Mutations at a nanobody interface with an archaeal HicB-like antitoxin

The site on this archaeal HicB-like antitoxin posed a mixed chemical problem. It joined β-strands, whose backbone groups can accept and donate hydrogen bonds, to a helix on which apolar side chains lay among acidic ones. A binder had to cover this surface without stranding polar groups away from water. Structures and effects were all computed, with each effect coming from a comparison of predicted interfaces rather than from experiment.

Target sequence: MGKPKHYLDIVIVKEKLSTGRPVFVAHCTSLGITSQGSTVEDATKNIKEAIDLYLEECPEKVEEVTSESPPTFSFVEV

Starting nanobody: QVQLQESGGGLVQAGESLRLSCAASGGTFSIKVMGWFRQAPGKEREFVASIFWEGGPTYAMDFVKGRFTISRDNSKNTLYLQMNSLKPEDTAVYYCAAGRRNFQTDLARLYDYWGQGTQVTVSS

Predicted structure:
């Protein structure tokens, strides 16, 4: 077995800035962290940085909020 | 260097409202996020609410949800906290904070700049 892997789920949604410009907002609900960027890649990079800094400051959160397997997401039409 | 100055604190009765202001000056183009923290006597500083400087969603703690509204005015480089339905437990020194990274968090250590605070006292 290799080293244990830890997974956190994030959700990225497209929103608008107050100027009307589009922006991508990433949410990590488990840690109460939100980031944004002009692209999905930028939003992802920013939230990874925030998660890393948070877990460095609060290492006890790793076991509280992460999974050893990637979560499954599903959608239903209404 | 970014400097933050809070104002608008004071003594009010329970149920009343206050609006806090935080004027930002110096190097403000580097600010990505701003927020409010508070510290009651004998307690740790706690997160209240934050907002992305360029817009986007806001974030607020459950204990103030529905009562406090964070907002900003970019033309004045000013952050606001509208506090309605104030309670004695809201009594604290309120601090303005700003961060250079493009994320919102409740960890005070991750904010780069701080004001000196403004006292809010809510009497019964």
């Amino acid at each position: 077995m290799g080293k244990p892997k830890h997974y956190l789920d994030i959700v990225i949604v497209k929103e608008k800035l107050s100027t009307g410009r589009p922006v991508f907002v990433a949410h990590c609900t488990s840690l109460g962290i939100t980031s944004q960027g002009s692209t999905v890649e930028d939003a992802t990079k920013n939230i990874k940085e925030a998660i890393d800094l948070y877990l460095e400051e609060c290492p006890e959160k790793v076991e509280e909020v992460t999974s050893e397997s990637p979560p499954t997401f599903s959608f239903v039409e209404v | 260097q970014v400097q933050l100055q809070e104002s608008g604190g004071g003594l009010v009765q329970a149920g009343e409202s206050l609006r806090l202001s935080c004027a930002a000056s110096g190097g403000t183009f580097s600010i990505k996020v701003m927020g409010w923290f508070r510290q009651a006597p004998g307690k740790e500083r706690e997160f209240v609410a934050s907002i992305f400087w360029e817009g986007g969603p806001t974030y607020a703690m459950d204990f103030v949800k529905g009562r406090f509204t964070i907002s900003r005015d970019n033309s004045k480089n000013t952050l606001y906290l509208q506090m309605n339905s104030l309670k004695p437990e809201d009594t604290a020194v309120y601090y303005c904070a700003a961060g250079r990274r493009n994320f919102q968090t409740d960890l005070a250590r991750l904010y780069d700049y701080w004001g000196q605070g403004t006292q809010v006292t809510v009497s019964s």

Residues were numbered sequentially along each chain, not by an antibody scheme. The starting nanobody met the target's strands through CDR2, while CDR3 ran along one strand and across the helix. Each variant was compared with the parent sequence, meaning the best design up to that point.

F52H, in CDR2, was expected to reduce affinity. The nanobody's Phe52 had rested on target Thr34, Ser35 and Gln36, whereas the histidine variant could not be placed with confidence. A smaller, more polar ring may have covered this strand less well.

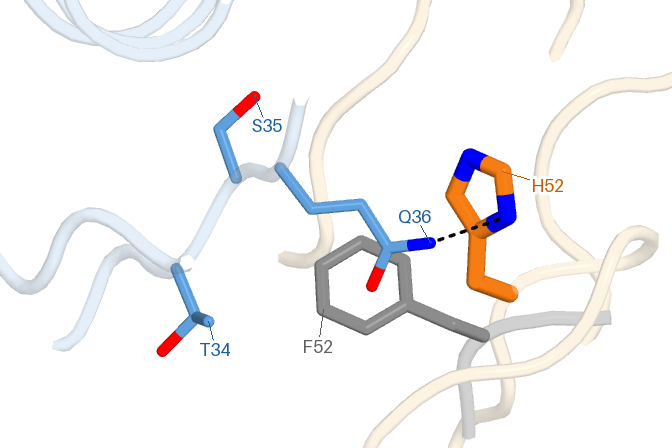
F52H is shown beside target Thr34, Ser35 and Gln36, with the old side chain gray, the new one orange and the target's residues blue. Only one of the repeated predictions is pictured each time, with dashes for its possible hydrogen bonds; the text follows the consensus of the predictions, so the two can differ.

L107W, in CDR3, ranked lower. Like leucine, tryptophan lay against target Tyr54, Glu57 and Cys58, but nanobody Asp106 lost its hydrogen bond to target Tyr54, and nanobody Tyr59 left target Gly32. The bulky indole may have displaced its neighbors.

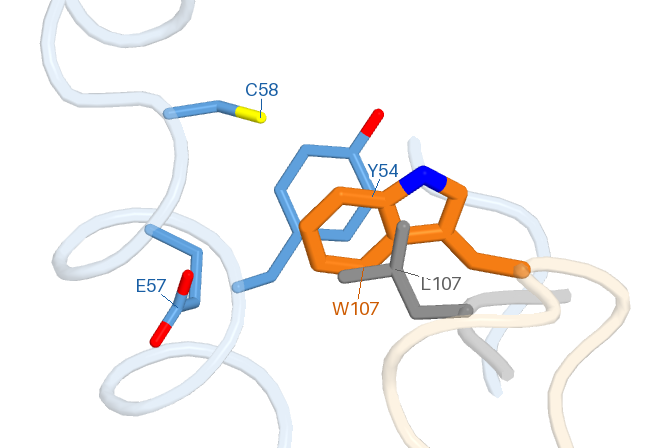
L107W is shown with target Tyr54, Glu57 and Cys58.

With R101L, predicted binding was weaker. This CDR3 arginine had formed a salt bridge with target Glu49 and leaned on target Leu53. Leucine could not supply the charge, although without a reliable model of the variant that explanation remained tentative.

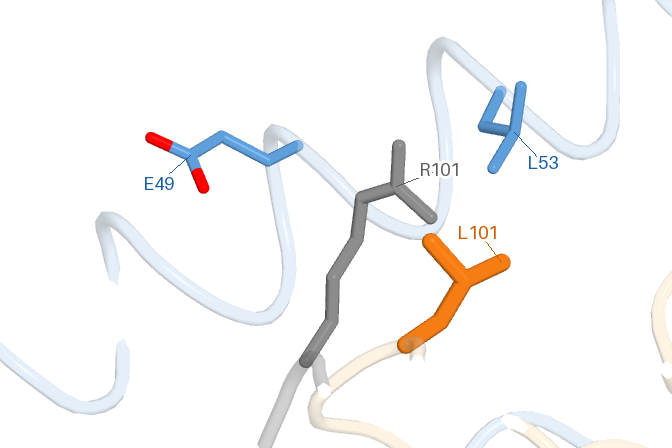
R101L is shown with target Glu49 and Leu53.

L110V, later in CDR3, left predicted binding about unchanged, and the parent sequence was kept. Valine still reached target Leu53 while nearby contacts shifted, suggesting room for a shorter aliphatic group.

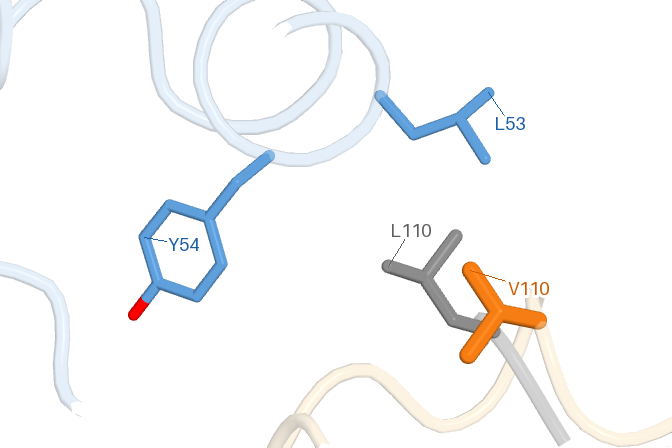
L110V is shown with target Leu53 and Tyr54.

R101Q/F103V/L107V was expected to be a weaker binder. It removed the charge that had paired with target Glu49, the ring lying on target Ser35, Ala50 and Leu53, and part of the side chain against target Tyr54. No dependable complex emerged, and the mutations could not be judged separately.

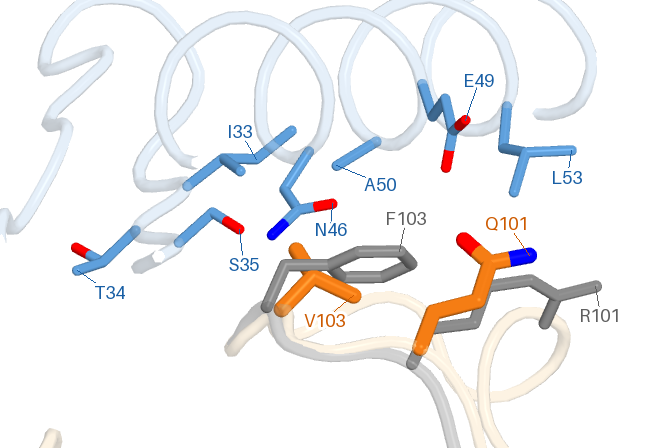
R101Q and F103V are shown with target Ser35, Glu49, Ala50, Leu53 and nearby residues.

Q104I, in CDR3, was expected to enhance affinity and became the parent sequence. Both residues made a backbone-to-backbone hydrogen bond with target Thr34, while nanobody Tyr59 moved from target Gly32 to His27 and Thr34. Isoleucine, being β-branched, favors an extended backbone and may have steadied this strand pairing.

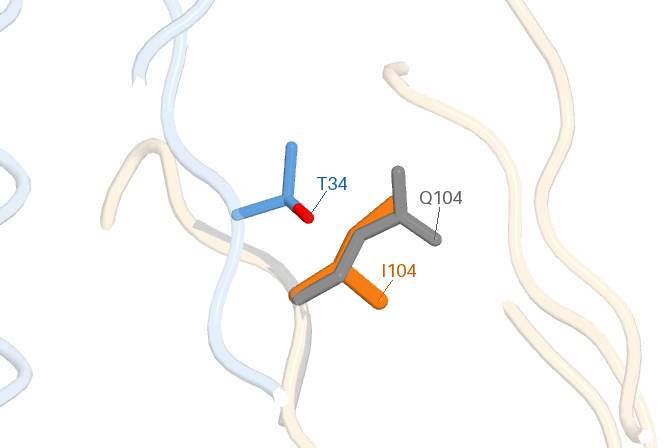
Q104I is shown with target Thr34.

Predicted binding was much weaker with L107D. Aspartate hydrogen-bonded to target Tyr54 but gave up leucine's contacts with target Glu57 and Cys58, and nanobody Asn102 lost its backbone pairing with target Gln36. A carboxylate was probably ill suited to a partly apolar patch beside a glutamate.

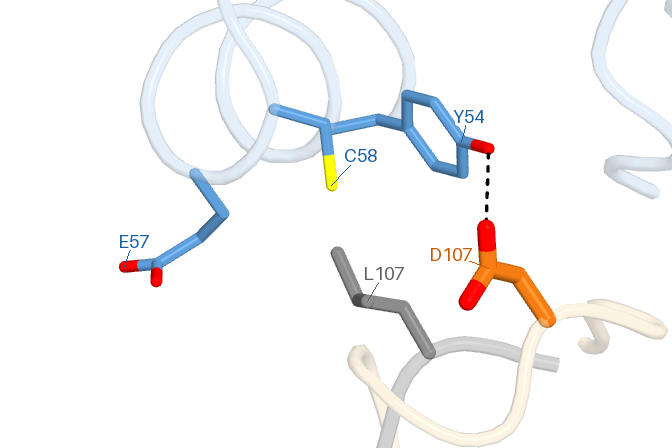
L107D is shown with target Tyr54, Glu57 and Cys58.

G55I/F103L/R109Q ranked lower. In CDR2, Ile55 traded glycine's backbone hydrogen bond to target Gln36 for contact with target Leu17 and Val23. In CDR3, Leu103 kept only target Ala50, and Gln109 lacked arginine's salt bridge to target Glu57. Any of these losses could have contributed.

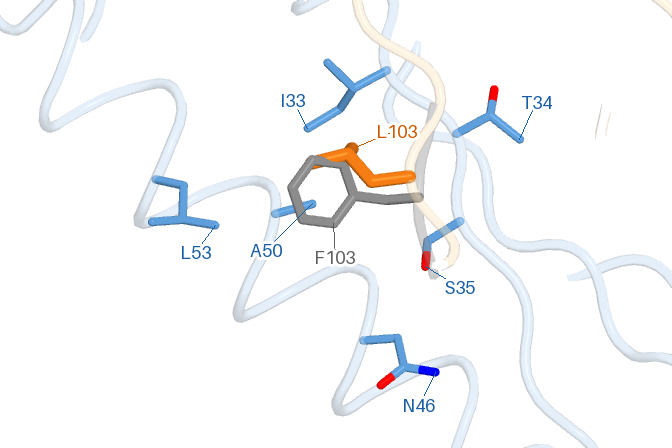
F103L is shown with target Ser35, Ala50, Leu53 and nearby residues.

L110Y was expected to be a far weaker binder. Leucine had sat against target Leu53 and Tyr54, and the tyrosine variant yielded no trustworthy arrangement. Since valine had been tolerated, the ring was plausibly too large for this spot on the helix.

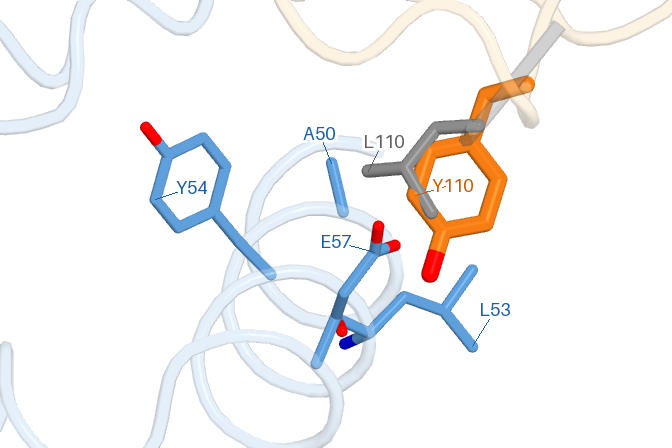
L110Y is shown with target Ala50, Leu53, Tyr54 and Glu57.

For F52L, predicted binding was weaker. Leucine retained target Ser35 and Gln36 but not Thr34, and the nanobody also lost its salt bridge from Arg101 and backbone pairing from Asn102. Together with the histidine result, this suggested a need for a broad, apolar ring.

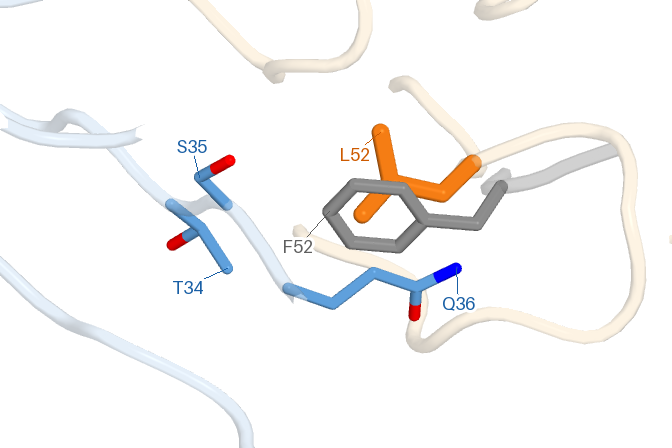
F52L is shown with target Thr34, Ser35 and Gln36.

I104E was expected to reduce affinity. The backbone bond to target Thr34 survived, but nanobody Tyr59 withdrew from target His27 and Thr34. Glutamate, like the original glutamine, is polar and lacks a β-branch, so it may have supported the local structure less well.

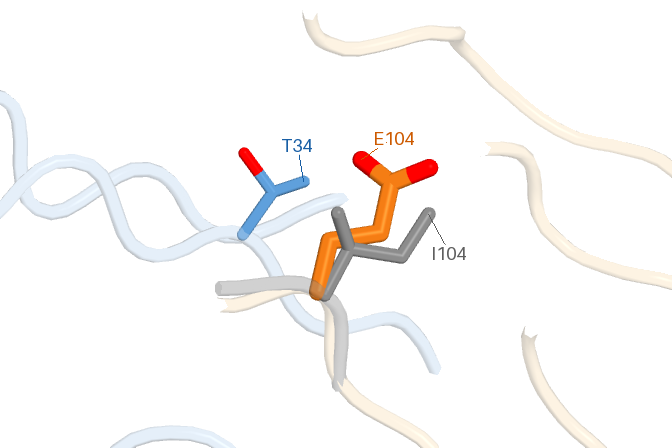
I104E is shown with target Thr34.

P57I/F103V/T105F ranked higher and was carried forward as the parent sequence. In CDR2, Ile57 touched target Leu17 and Val25, where proline had touched Glu15 and Val25. In CDR3, Val103 kept only target Ala50, while Phe105 lay on target Ile33, Ala50 and Leu53, replacing a threonine that had hardly reached the surface. Nanobody Gly55 and Asp106 gained backbone bonds to target Ser18 and Gly32, respectively, although the Arg101 salt bridge and the Asn102 bonds to target Gln36 disappeared. The ring at 105 seemed to take over the apolar patch from 103, but no mutation could be credited alone.

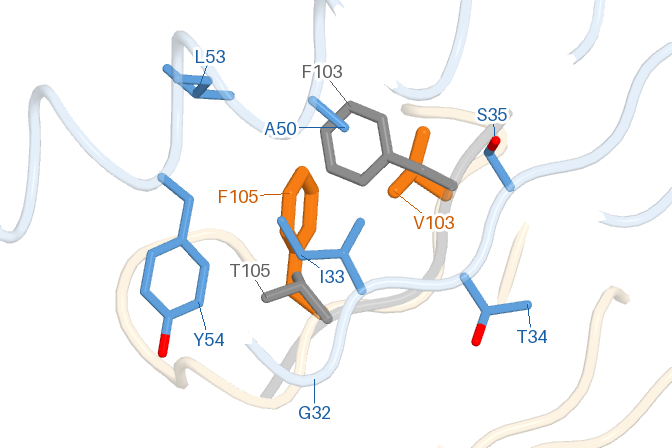
F103V and T105F are shown with target Ile33, Ala50, Leu53 and nearby residues.

F52Y/I104M/L110D was expected to reduce affinity sharply. It added a hydroxyl to the ring over target Thr34 to Gln36, removed the β-branch at 104, and put an acid where leucine had met target Leu53, Tyr54 and Glu57. Charge repulsion was one possible cause, but the complex was too uncertain to apportion blame.

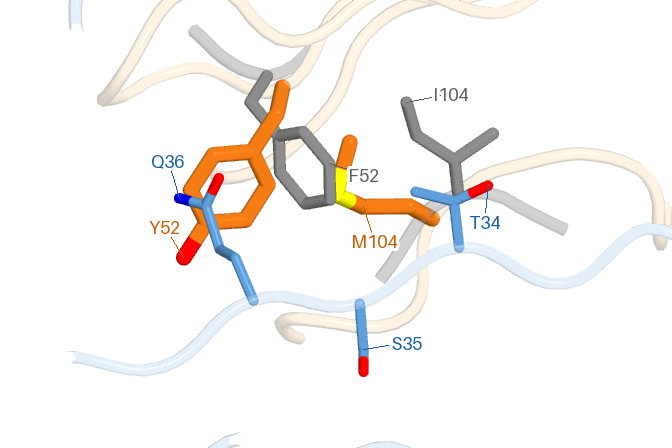
F52Y and I104M are shown with target Thr34, Ser35 and Gln36, with the variant laid onto the earlier design's pose.

Y59Q, in CDR2, ranked about level with the parent sequence and was not adopted. Tyrosine had by then only grazed target Thr34, whereas glutamine hydrogen-bonded to target His27 and Thr34. The new bonds may merely have replaced bonds to water.

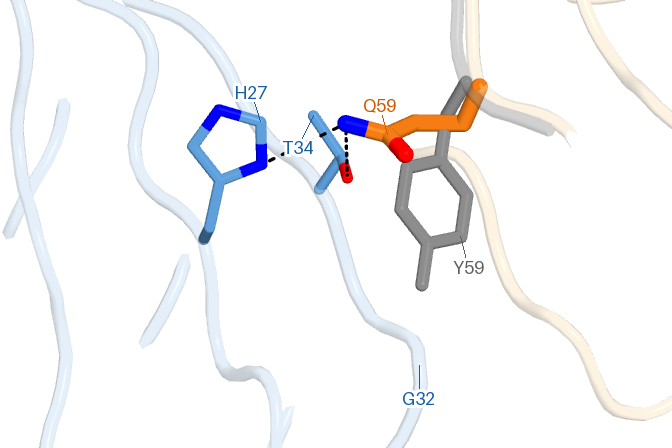
Y59Q is shown with target His27, Gly32 and Thr34.

I57Y/F105W/L107I was expected to be a weaker binder. Tyr57 gave up target Leu17 but reached target Glu15 and hydrogen-bonded to His27. Trp105 kept phenylalanine's partners and added target Tyr54 and a bond to the backbone of target Ala50, while Ile107 lost target Cys58. These mostly added contacts did not explain the outcome.

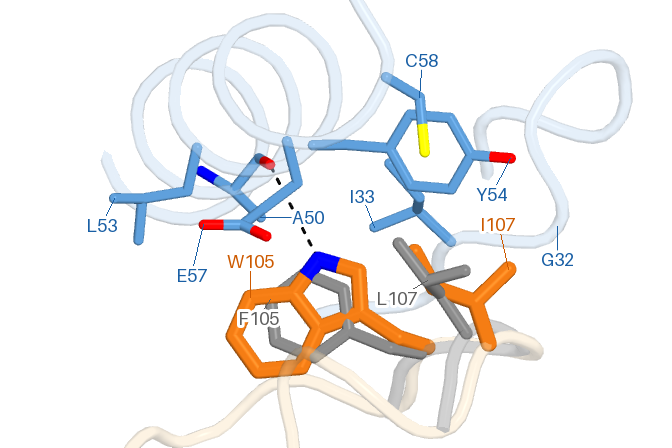
F105W and L107I are shown with target Ile33, Ala50, Leu53, Tyr54, Cys58 and nearby residues.

G55K/F105I/R109N ranked far lower. Lys55 touched target Leu17 and Gln36 but lost glycine's backbone bonds to target Ser18. Ile105 contacted target Ala50 and Tyr54, leaving Ile33 and Leu53. Asn109 hydrogen-bonded to target Glu57, which arginine had only brushed in this parent sequence. The losses at 55 and 105 were plausible causes, though neither was isolated.

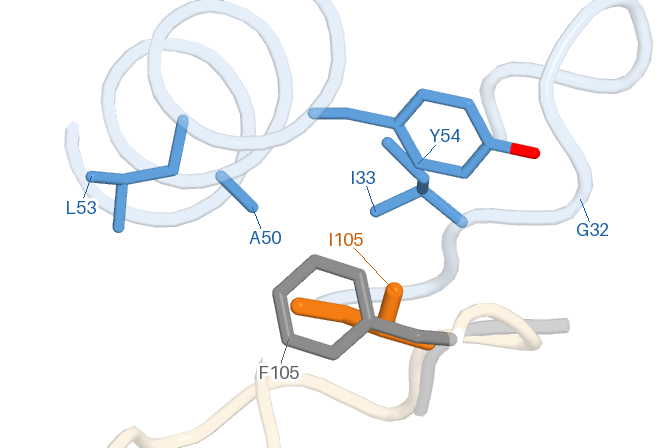
F105I is shown with target Ile33, Ala50, Leu53, Tyr54 and Gly32.

Predicted binding was weaker for I57P/I104E/F105T. The restored proline and threonine made only glancing contact with the target's strands and helix, and the backbone bonds to target Ser18 and Gly32 vanished. Glu104 still paired with target Thr34. Because I104E had already ranked lower alone, the cost of the two reversions remained uncertain.

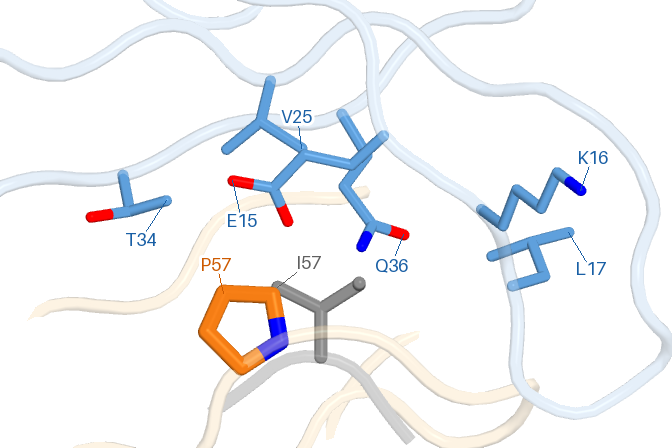
I57P is shown with target Glu15, Leu17, Val25 and nearby residues.

D106Q, in CDR3, was expected to enhance affinity and was retained. Glutamine preserved aspartate's contact and backbone pairing with target Gly32 but dropped its hydrogen bond to target Tyr54. No new contact accounted for the gain, although removing a negative charge near an acidic surface may have helped.

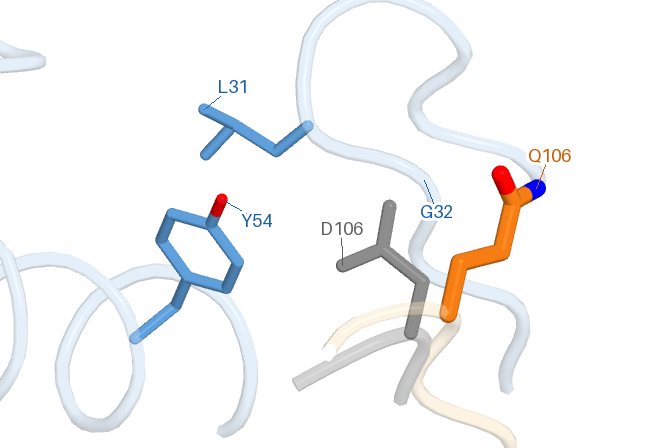
D106Q is shown with target Leu31, Gly32 and Tyr54.

The best design overall carried P57I/F103V/Q104I/T105F/D106Q. It ranked far higher than the starting nanobody, and its interface was predicted with confidence.

Final nanobody: QVQLQESGGGLVQAGESLRLSCAASGGTFSIKVMGWFRQAPGKEREFVASIFWEGGITYAMDFVKGRFTISRDNSKNTLYLQMNSLKPEDTAVYYCAAGRRNVIFQLARLYDYWGQGTQVTVSS

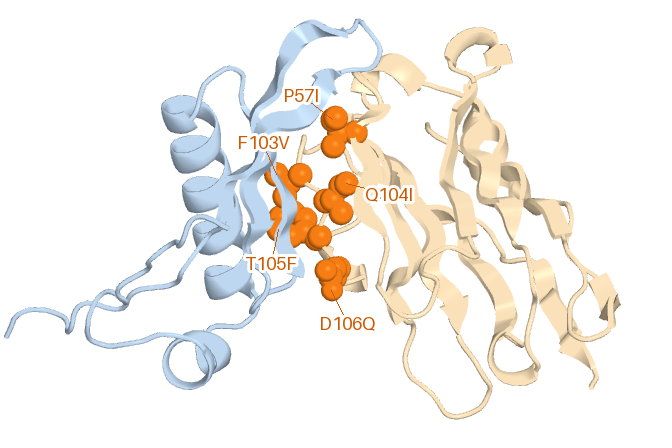
The final complex is shown with the target pale blue, the nanobody pale orange and the side chains that differ from the start as orange spheres.

Overall, the predictions favored backbone pairing with the target's strand, flanked by well-fitted apolar side chains. Isoleucine at nanobody position 104 and neutral glutamine at 106 were preferred for pairing with target Thr34 and Gly32, and phenylalanine at 52 for covering target Thr34 to Gln36. Aliphatic residues suited the helix around target Tyr54, with leucine favored at 107 and leucine or valine tolerated at 110. Phe105 over target Ile33, Ala50, Leu53 and Tyr54, a small Val103 beside it, and Ile57 on target Leu17 and Val25 were supported only as a group. Gly55, bonded to target Ser18, and Arg109, paired with target Glu57, were changed only in combinations, all of which ranked lower. Arginine was preferred to leucine at 101, although its salt bridge was absent from the final model, and position 59 accepted tyrosine or glutamine. The predictions disfavored acids at 104, 106 and 107, large rings at 107 and 110, and histidine or leucine at 52, and extra hydrogen bonds alone did not ensure stronger predicted binding.